# Tuning a minibinder against TnpV

The target is the TnpV protein from Eubacteriales: MKIEYVKVGDYYIPALTVPNKKYNIGKYGRLHREFLKKYCPSIYTTKLMDGTLLEYLEEIDAQAKDMVDRLVKDLAVKSGITEELKSTDQMKWVGLMNMFKHTAEEFVISEIVYGLSPSRKNRQKKEVKNGMNRSIS

The starting design is a helical minibinder of 88 residues: SNPLLMIKNLKDAYLPHMSNEVLQRLAAVVDVVADFKISGELDAKKLRREARNFLRAVERDVPSAKVRGEIRETLLAIVGEALRKANQ

Predicted starting complex, target first:
């Protein structure tokens, strides 16, 4: 294997011809990686050896983080918890938001992190079918 | 300077010479490098151990001395690159 060099000022530095992408993989992506290694080792090894694993884990992590954020907001709305409470009783607000986050995380881990469910397409197809007869009128 | 791409290229170049055991040991090396890319910390002791295990499998299972030498030289360059990046 041959490493090429480029001159930068008075120094020669290896020329990197491969993507220098940084991956944002947080706790949900790391949990999903461990899930794949333990329960889906063929899928894990395939993604690892064809170079697609890190991008996939980043995508799973982003989806999980987004769903947790949405569910925490939904739980806060349903419980009547507002930013006004934060200013009047900060410790109570923190306690409730932490509880909502734990609840949301348990759901998201079970649905996204510990799952391989391939499709939300079937739900979308159902909704499109149900609306078709109404639009003819 | 991307050790994961370097390992993929090694696999692609020498796949016909690699037994299932050699491939499993290579996957173990790749896994240490993937850990490094995710966590930012390289377990150098584990990397050297898994690389040694891989090279032992190559010695056992790859009959051509020329091919064994090429695989060894390439893997050691990859390990060196990963260790260099970890020290930045």
């Amino acid at each position: 294997m041959k490493i090429e060099y480029v001159k930068v000022g008075d120094y020669y530095i290896p020329a990197l011809t491969v993507p220098n992408k940084k991956y944002n993989i947080g706790k949900y992506g790391r949990l999903h990686r461990e899930f794949l290694k333990k329960y889906c080792p063929s899928i894990y090894t395939t993604k690892l050896m064809d170079g697609t694993l890190l991008e996939y884990l980043e995508e799973i992590d982003a989806q999980a983080k987004d769903m947790v954020d949405r569910l925490v907001k939904d739980l806060a709305v349903k419980s009547g918890i507002t930013e006004e409470l934060k200013s009047t009783d900060q410790m109570k607000w923190v306690g409730l938001m932490n509880m909502f986050k734990h609840t949301a995380e348990e759901f998201v881990i079970s649905e996204i992190v510990y799952g391989l469910s391939p499709s939300r397409k079937n739900r979308q197809k159902k909704e499109v079918k149900n609306g078709m007869n109404r639009s003819i009128s | 300077s991307n050790p994961l791409l370097m390992i993929k290229n090694l696999k692609d170049a020498y796949l016909p010479h690699m037994s299932n055991e050699v491939l499993q040991r290579l996957a173990a090396v790749v896994d240490v490098v993937a850990d490094f890319k995710i966590s930012g910390e390289l377990d150098a002791k584990k990397l050297r151990r898994e690389a040694r295990n891989f090279l032992r499998a190559v010695e056992r299972d790859v009959p051509s001395a020329k091919v064994r030498g090429e695989i060894r030289e390439t893997l050691l360059a990859i390990v060196g690159e990963a260790l260099r990046k970890a020290n930045q």

The site on TnpV is mostly helical. It combines the positively charged Arg30, Arg33 and Lys37 with the aromatic Tyr44, the hydrophobic Leu48, Met49 and Leu54, and the acidic Asp50. The binder meets it mainly through helices 1 and 2.

All structures and binding effects described here are predicted by computation, and none is measured. Each candidate makes one mutation in the parent sequence, meaning the best design so far, and is compared with it.

## 1. What does the longer acid of D35E do?

The candidate ranks better, and D35E is carried forward. On binder helix 2, Glu35 keeps the packing and salt bridge that Asp35 makes with target Arg33, although it comes near the like charge of target Glu34. The pose shifts, and binder Leu5 gains contact with target Leu16. The extra methylene may let the binder settle differently while preserving the charge pair.

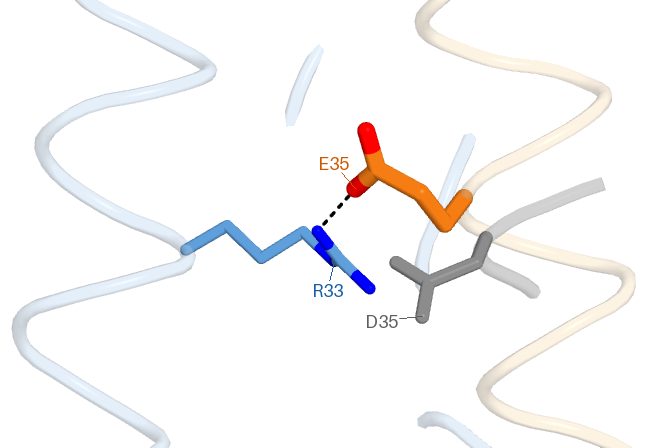
D35E beside target Arg33, with the old side chain in gray, the new one in orange and the target's residues in blue. Throughout, dashed lines are the polar contacts of just the one model drawn; the description keeps to bonds found in a majority of the models.

## 2. How does a switch from acid to hydrocarbon, D31V, fare?

It ranks far worse. In the parent sequence, Asp31 on helix 2 forms salt bridges with target Arg33 and Lys37, and both hydrogen-bonds to and rests against target Tyr44. Valine can make none of those polar bonds, which probably explains the drop. No reliable bound arrangement emerges for this candidate, so its own contacts are unknown.

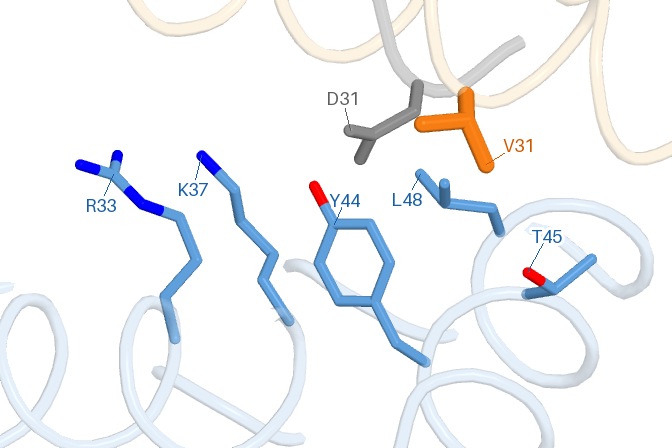
D31V among target Arg33, Lys37, Tyr44, Thr45 and Leu48.

## 3. What happens when K11T shortens a side chain on helix 1?

Predicted affinity is sharply reduced. Binder Lys11 lies against target Met49, whereas the threonine candidate cannot be placed with confidence. Lysine has a long hydrocarbon stem beneath its charge, and short, branched threonine may lack the reach to replace it.

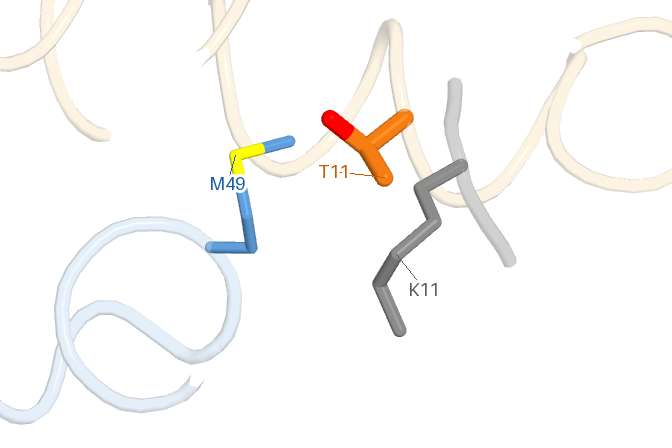
K11T next to target Met49.

## 4. What comes of adding bulk to helix 4 with A77I?

This candidate ranks worse, so alanine stays. Binder Ala77 touches target Val8, and so does Ile77. Isoleucine seems a natural partner for valine, and the contacts do not explain the loss.

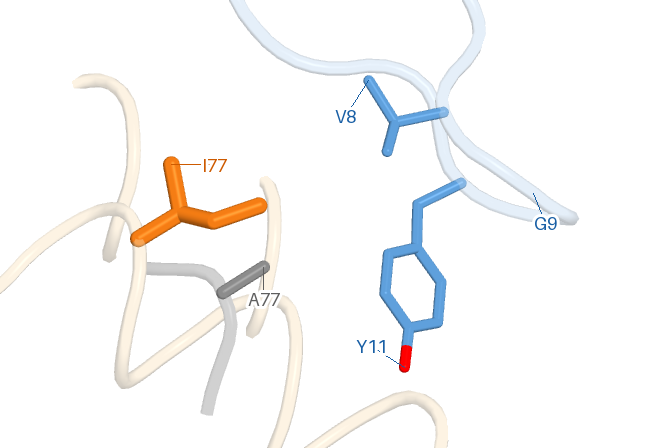
A77I with target Val8, Gly9 and Tyr11.

## 5. Does a negative charge near the binder's N terminus, N2D, matter?

The mutation is expected to enhance affinity, and it joins D35E in the parent sequence. Neither Asn2 nor Asp2 holds a steady target contact from this loop. Elsewhere, binder Lys37 gains a hydrogen bond to the backbone of target Lys21, while binder Leu5 loses its contact with target Leu16. The benefit appears indirect, and its cause is unclear.

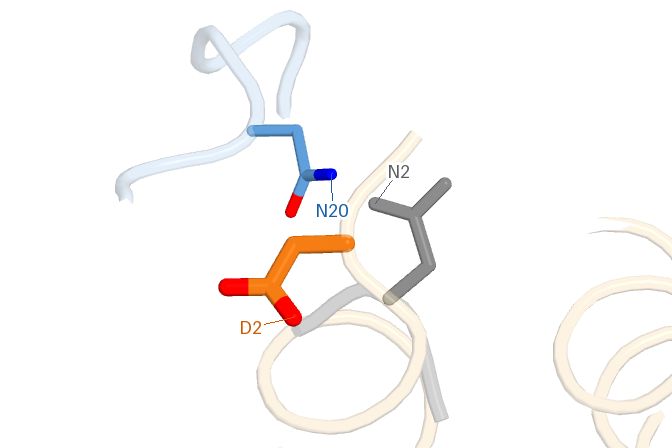
N2D with target Asn20.

## 6. How does a ring do on helix 1, in K11H?

Histidine ranks far worse than lysine. The parent's contact between binder Lys11 and target Met49 gives way to an uncertain complex. Histidine is larger than threonine, yet shorter than lysine and mostly uncharged, so reach, charge or both may matter.

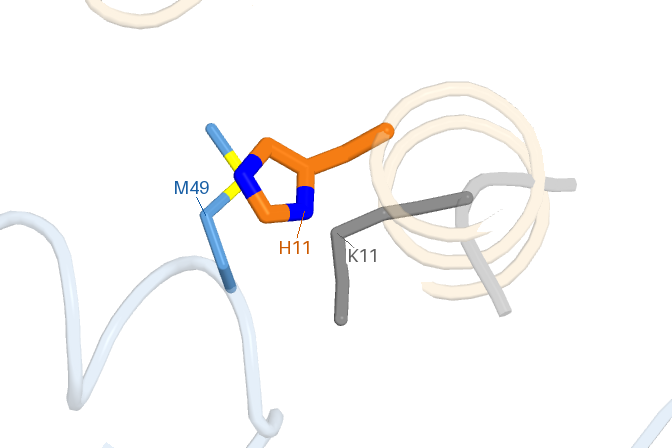
K11H beside target Met49.

## 7. What is the effect of trimming a helix 2 lysine with K37A?

The ranking is about the same, and the parent sequence is retained. Binder Lys37 hydrogen-bonds to the backbone of target Lys21 and leans on target Tyr23 and Leu54, while Ala37 only grazes Leu54. Those contacts apparently add little net benefit, or alanine's preference for helices offsets their loss.

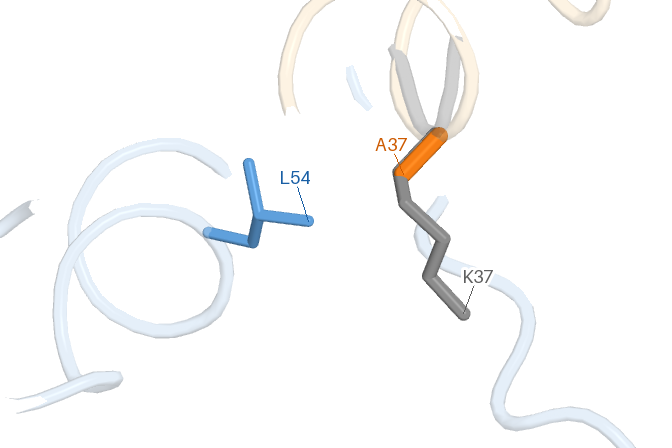
K37A near target Leu54, with the old binder laid onto the new pose.

## 8. How does the site respond to an aromatic side chain, I38Y?

A large reduction in affinity is predicted. On binder helix 2, Ile38 nestles among target Ile25, Arg30, Arg33 and Leu54, where the arginine stems can add to the nonpolar surface. The tyrosine candidate has no dependable placement, plausibly because its ring is too large or its hydroxyl too polar for this space.

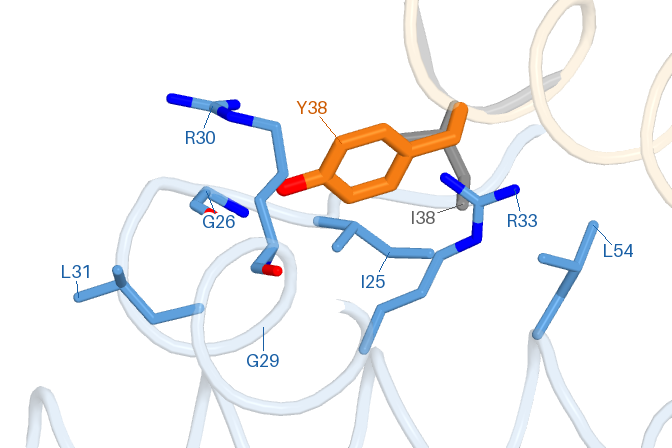
I38Y laid onto the earlier design's pose, among target residues including Ile25, Arg30, Arg33 and Leu54.

## 9. What does D31V do now that the parent sequence carries N2D?

Once again it ranks far worse, and its binding geometry is unresolved. Binder Asp31 still engages target Arg33, Lys37 and Tyr44 in the parent sequence. An extra negative charge at position 2 evidently cannot stand in for one placed among these partners.

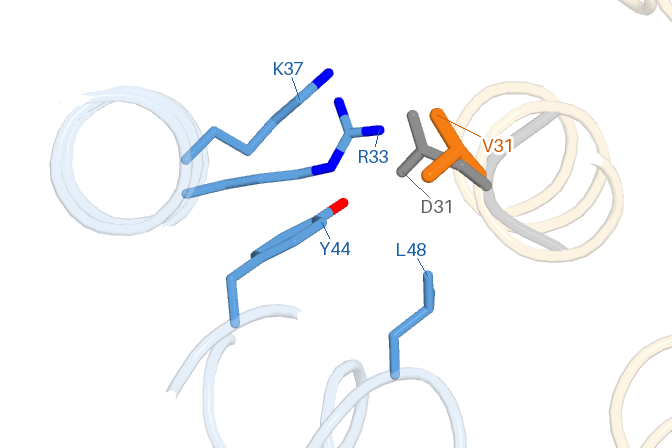
D31V laid onto the earlier design's pose, with target Arg33, Lys37, Tyr44 and Leu48.

## 10. What follows when K66V removes a charge from helix 4?

Expected affinity is essentially unchanged, and the mutation is not kept. Binder Lys66 forms a salt bridge with Asp10 in a target loop, whereas Val66 has no lasting target contact. This bridge may be worth little, as is common when water competes for both charges.

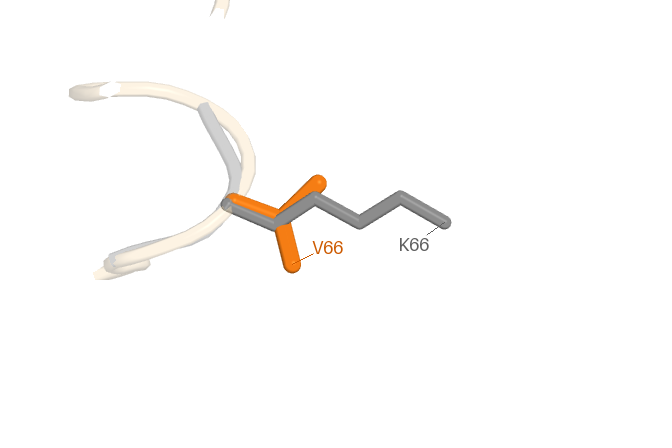
K66V with the old binder laid onto the new pose and no target residue close enough to draw.

## 11. Where does a larger hydrophobic residue, D31I, rank?

It ranks far worse than the parent sequence, with no trustworthy model of the complex. Isoleucine offers more nonpolar surface than valine, but that seems no substitute for binder Asp31's bonds to target Arg33, Lys37 and Tyr44.

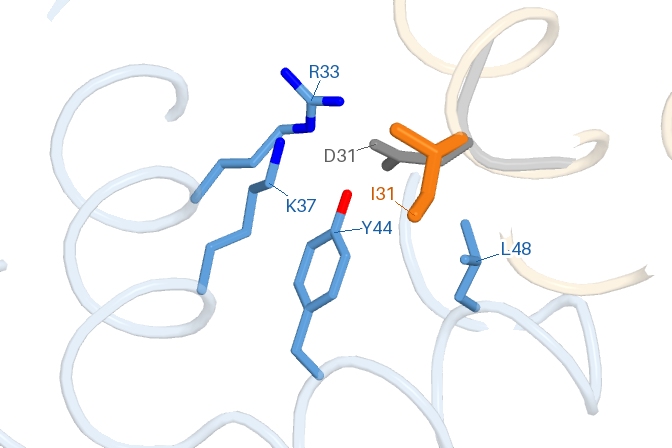
D31I overlaid on the earlier design's pose, near target Arg33, Lys37, Tyr44 and Leu48.

## 12. How does leucine compare with lysine in K11L?

Leucine is expected to reduce affinity greatly, and the candidate's position on the target is uncertain. If binder Lys11 merely supplied a greasy surface for target Met49, helix-friendly leucine might serve. Taken with threonine and histidine, the result suggests a need for lysine's length or charged tip.

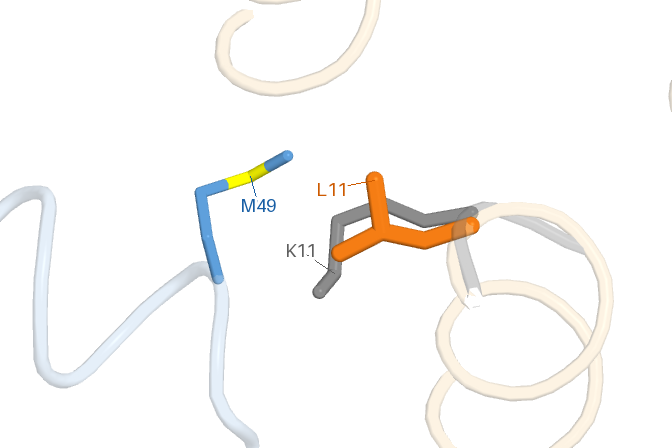
K11L overlaid on the earlier design's pose, beside target Met49.

## 13. What does the charge reversal D31K bring?

The candidate ranks far worse and yields no convincing bound structure. Where binder Asp31 attracts target Arg33 and Lys37, lysine would probably repel them. Every replacement tried here removes the carboxylate, the likeliest common cause of the losses.

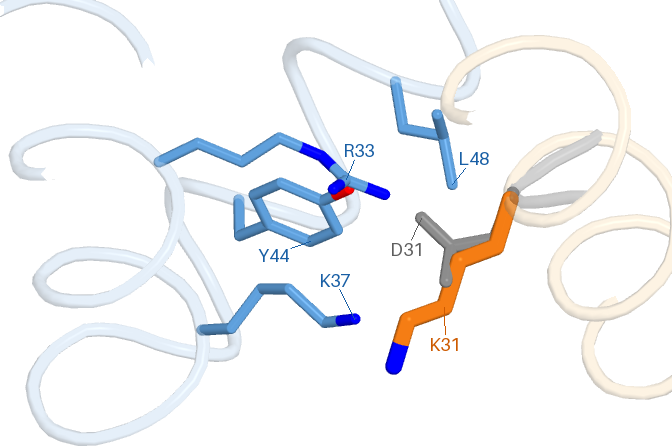
D31K set onto the earlier design's pose, among target Arg33, Lys37, Tyr44 and Leu48.

## 14. What happens with an acid in place of isoleucine, I38E?

Modelled affinity drops steeply, and the new contacts cannot be assigned reliably. Target Arg30 and Arg33 might seem to invite glutamate, but binder Ile38 also touches target Ile25 and Leu54. Together with the tyrosine result, this points to a preference for a compact hydrophobic side chain.

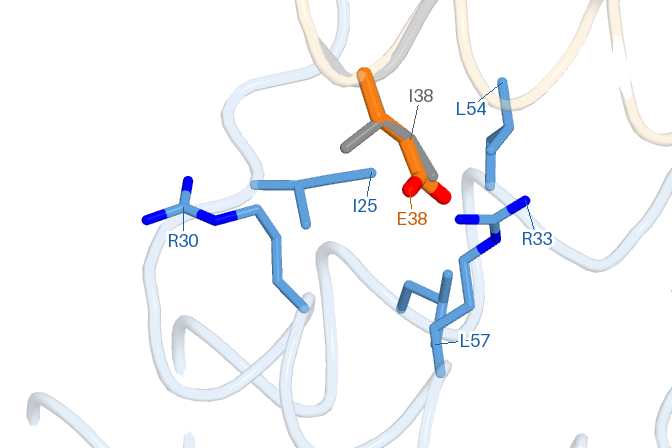
I38E set onto the earlier design's pose, with target Ile25, Arg30, Arg33, Leu54 and Leu57.

## 15. How does a smaller side chain on helix 2, V30A, fare?

It ranks better, and V30A enters the parent sequence. Binder Val30 contacts target Leu48 and Met49, while Ala30 reaches only Leu48. Next door, however, binder Asp31 gains a backbone hydrogen bond with target Arg33, a bond also seen in the starting design. Alanine may let the helix sit more favorably, or may stabilize the helix itself.

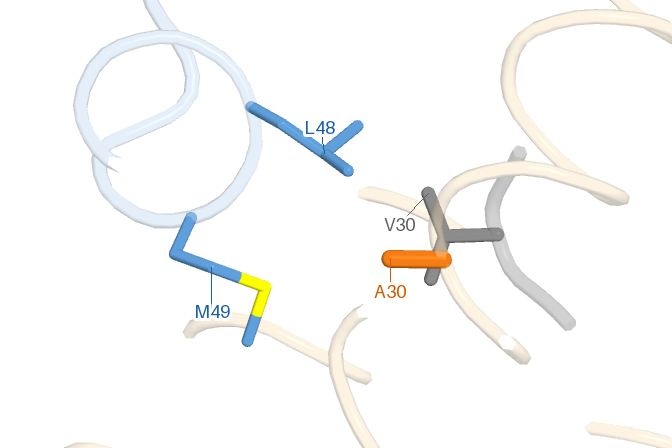
V30A beside target Leu48 and Met49.

## 16. What changes with a neutral amide, E35N?

The candidate ranks about level with the parent sequence, which keeps glutamate. Binder Glu35 forms a salt bridge with target Arg33, and Asn35 instead hydrogen-bonds to and lies against that arginine. The new contacts seem to compensate for the missing charge.

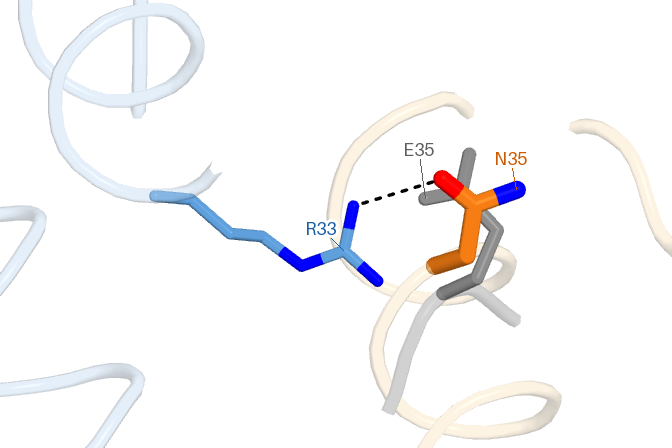
E35N next to target Arg33.

## What the predictions favor against TnpV

The best design carries N2D, V30A and D35E, and ranks far better than the start: SDPLLMIKNLKDAYLPHMSNEVLQRLAAVADVVAEFKISGELDAKKLRREARNFLRAVERDVPSAKVRGEIRETLLAIVGEALRKANQ

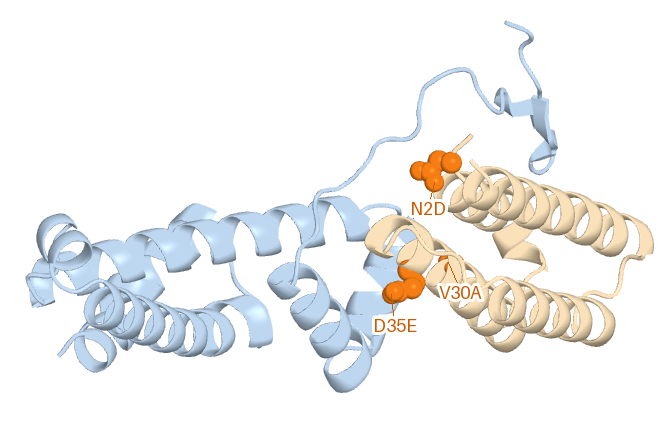
The whole final complex, with the target in pale blue, the binder in pale orange and the side chains that differ from the start as orange spheres.

Three binder positions appear to carry this confidently predicted interface. Position 31 favors aspartate, bonded to target Arg33, Lys37 and Tyr44. Position 38 favors isoleucine, fitted among target Ile25, Arg30, Arg33 and Leu54. Position 11 favors long, positive lysine, which in the final model lies along target Met49, hydrogen-bonds to its backbone and forms a salt bridge with target Asp50.

Around these, the predictions favor small side chains at binder positions 30 and 77, aspartate at 2, and glutamate or asparagine at 35 facing target Arg33. Binder Lys37 and Lys66 each tolerate the replacement tried. The changes to avoid are hydrophobic or positive residues at 31, a bulky aromatic or an acid at 38, and shorter, neutral residues at 11.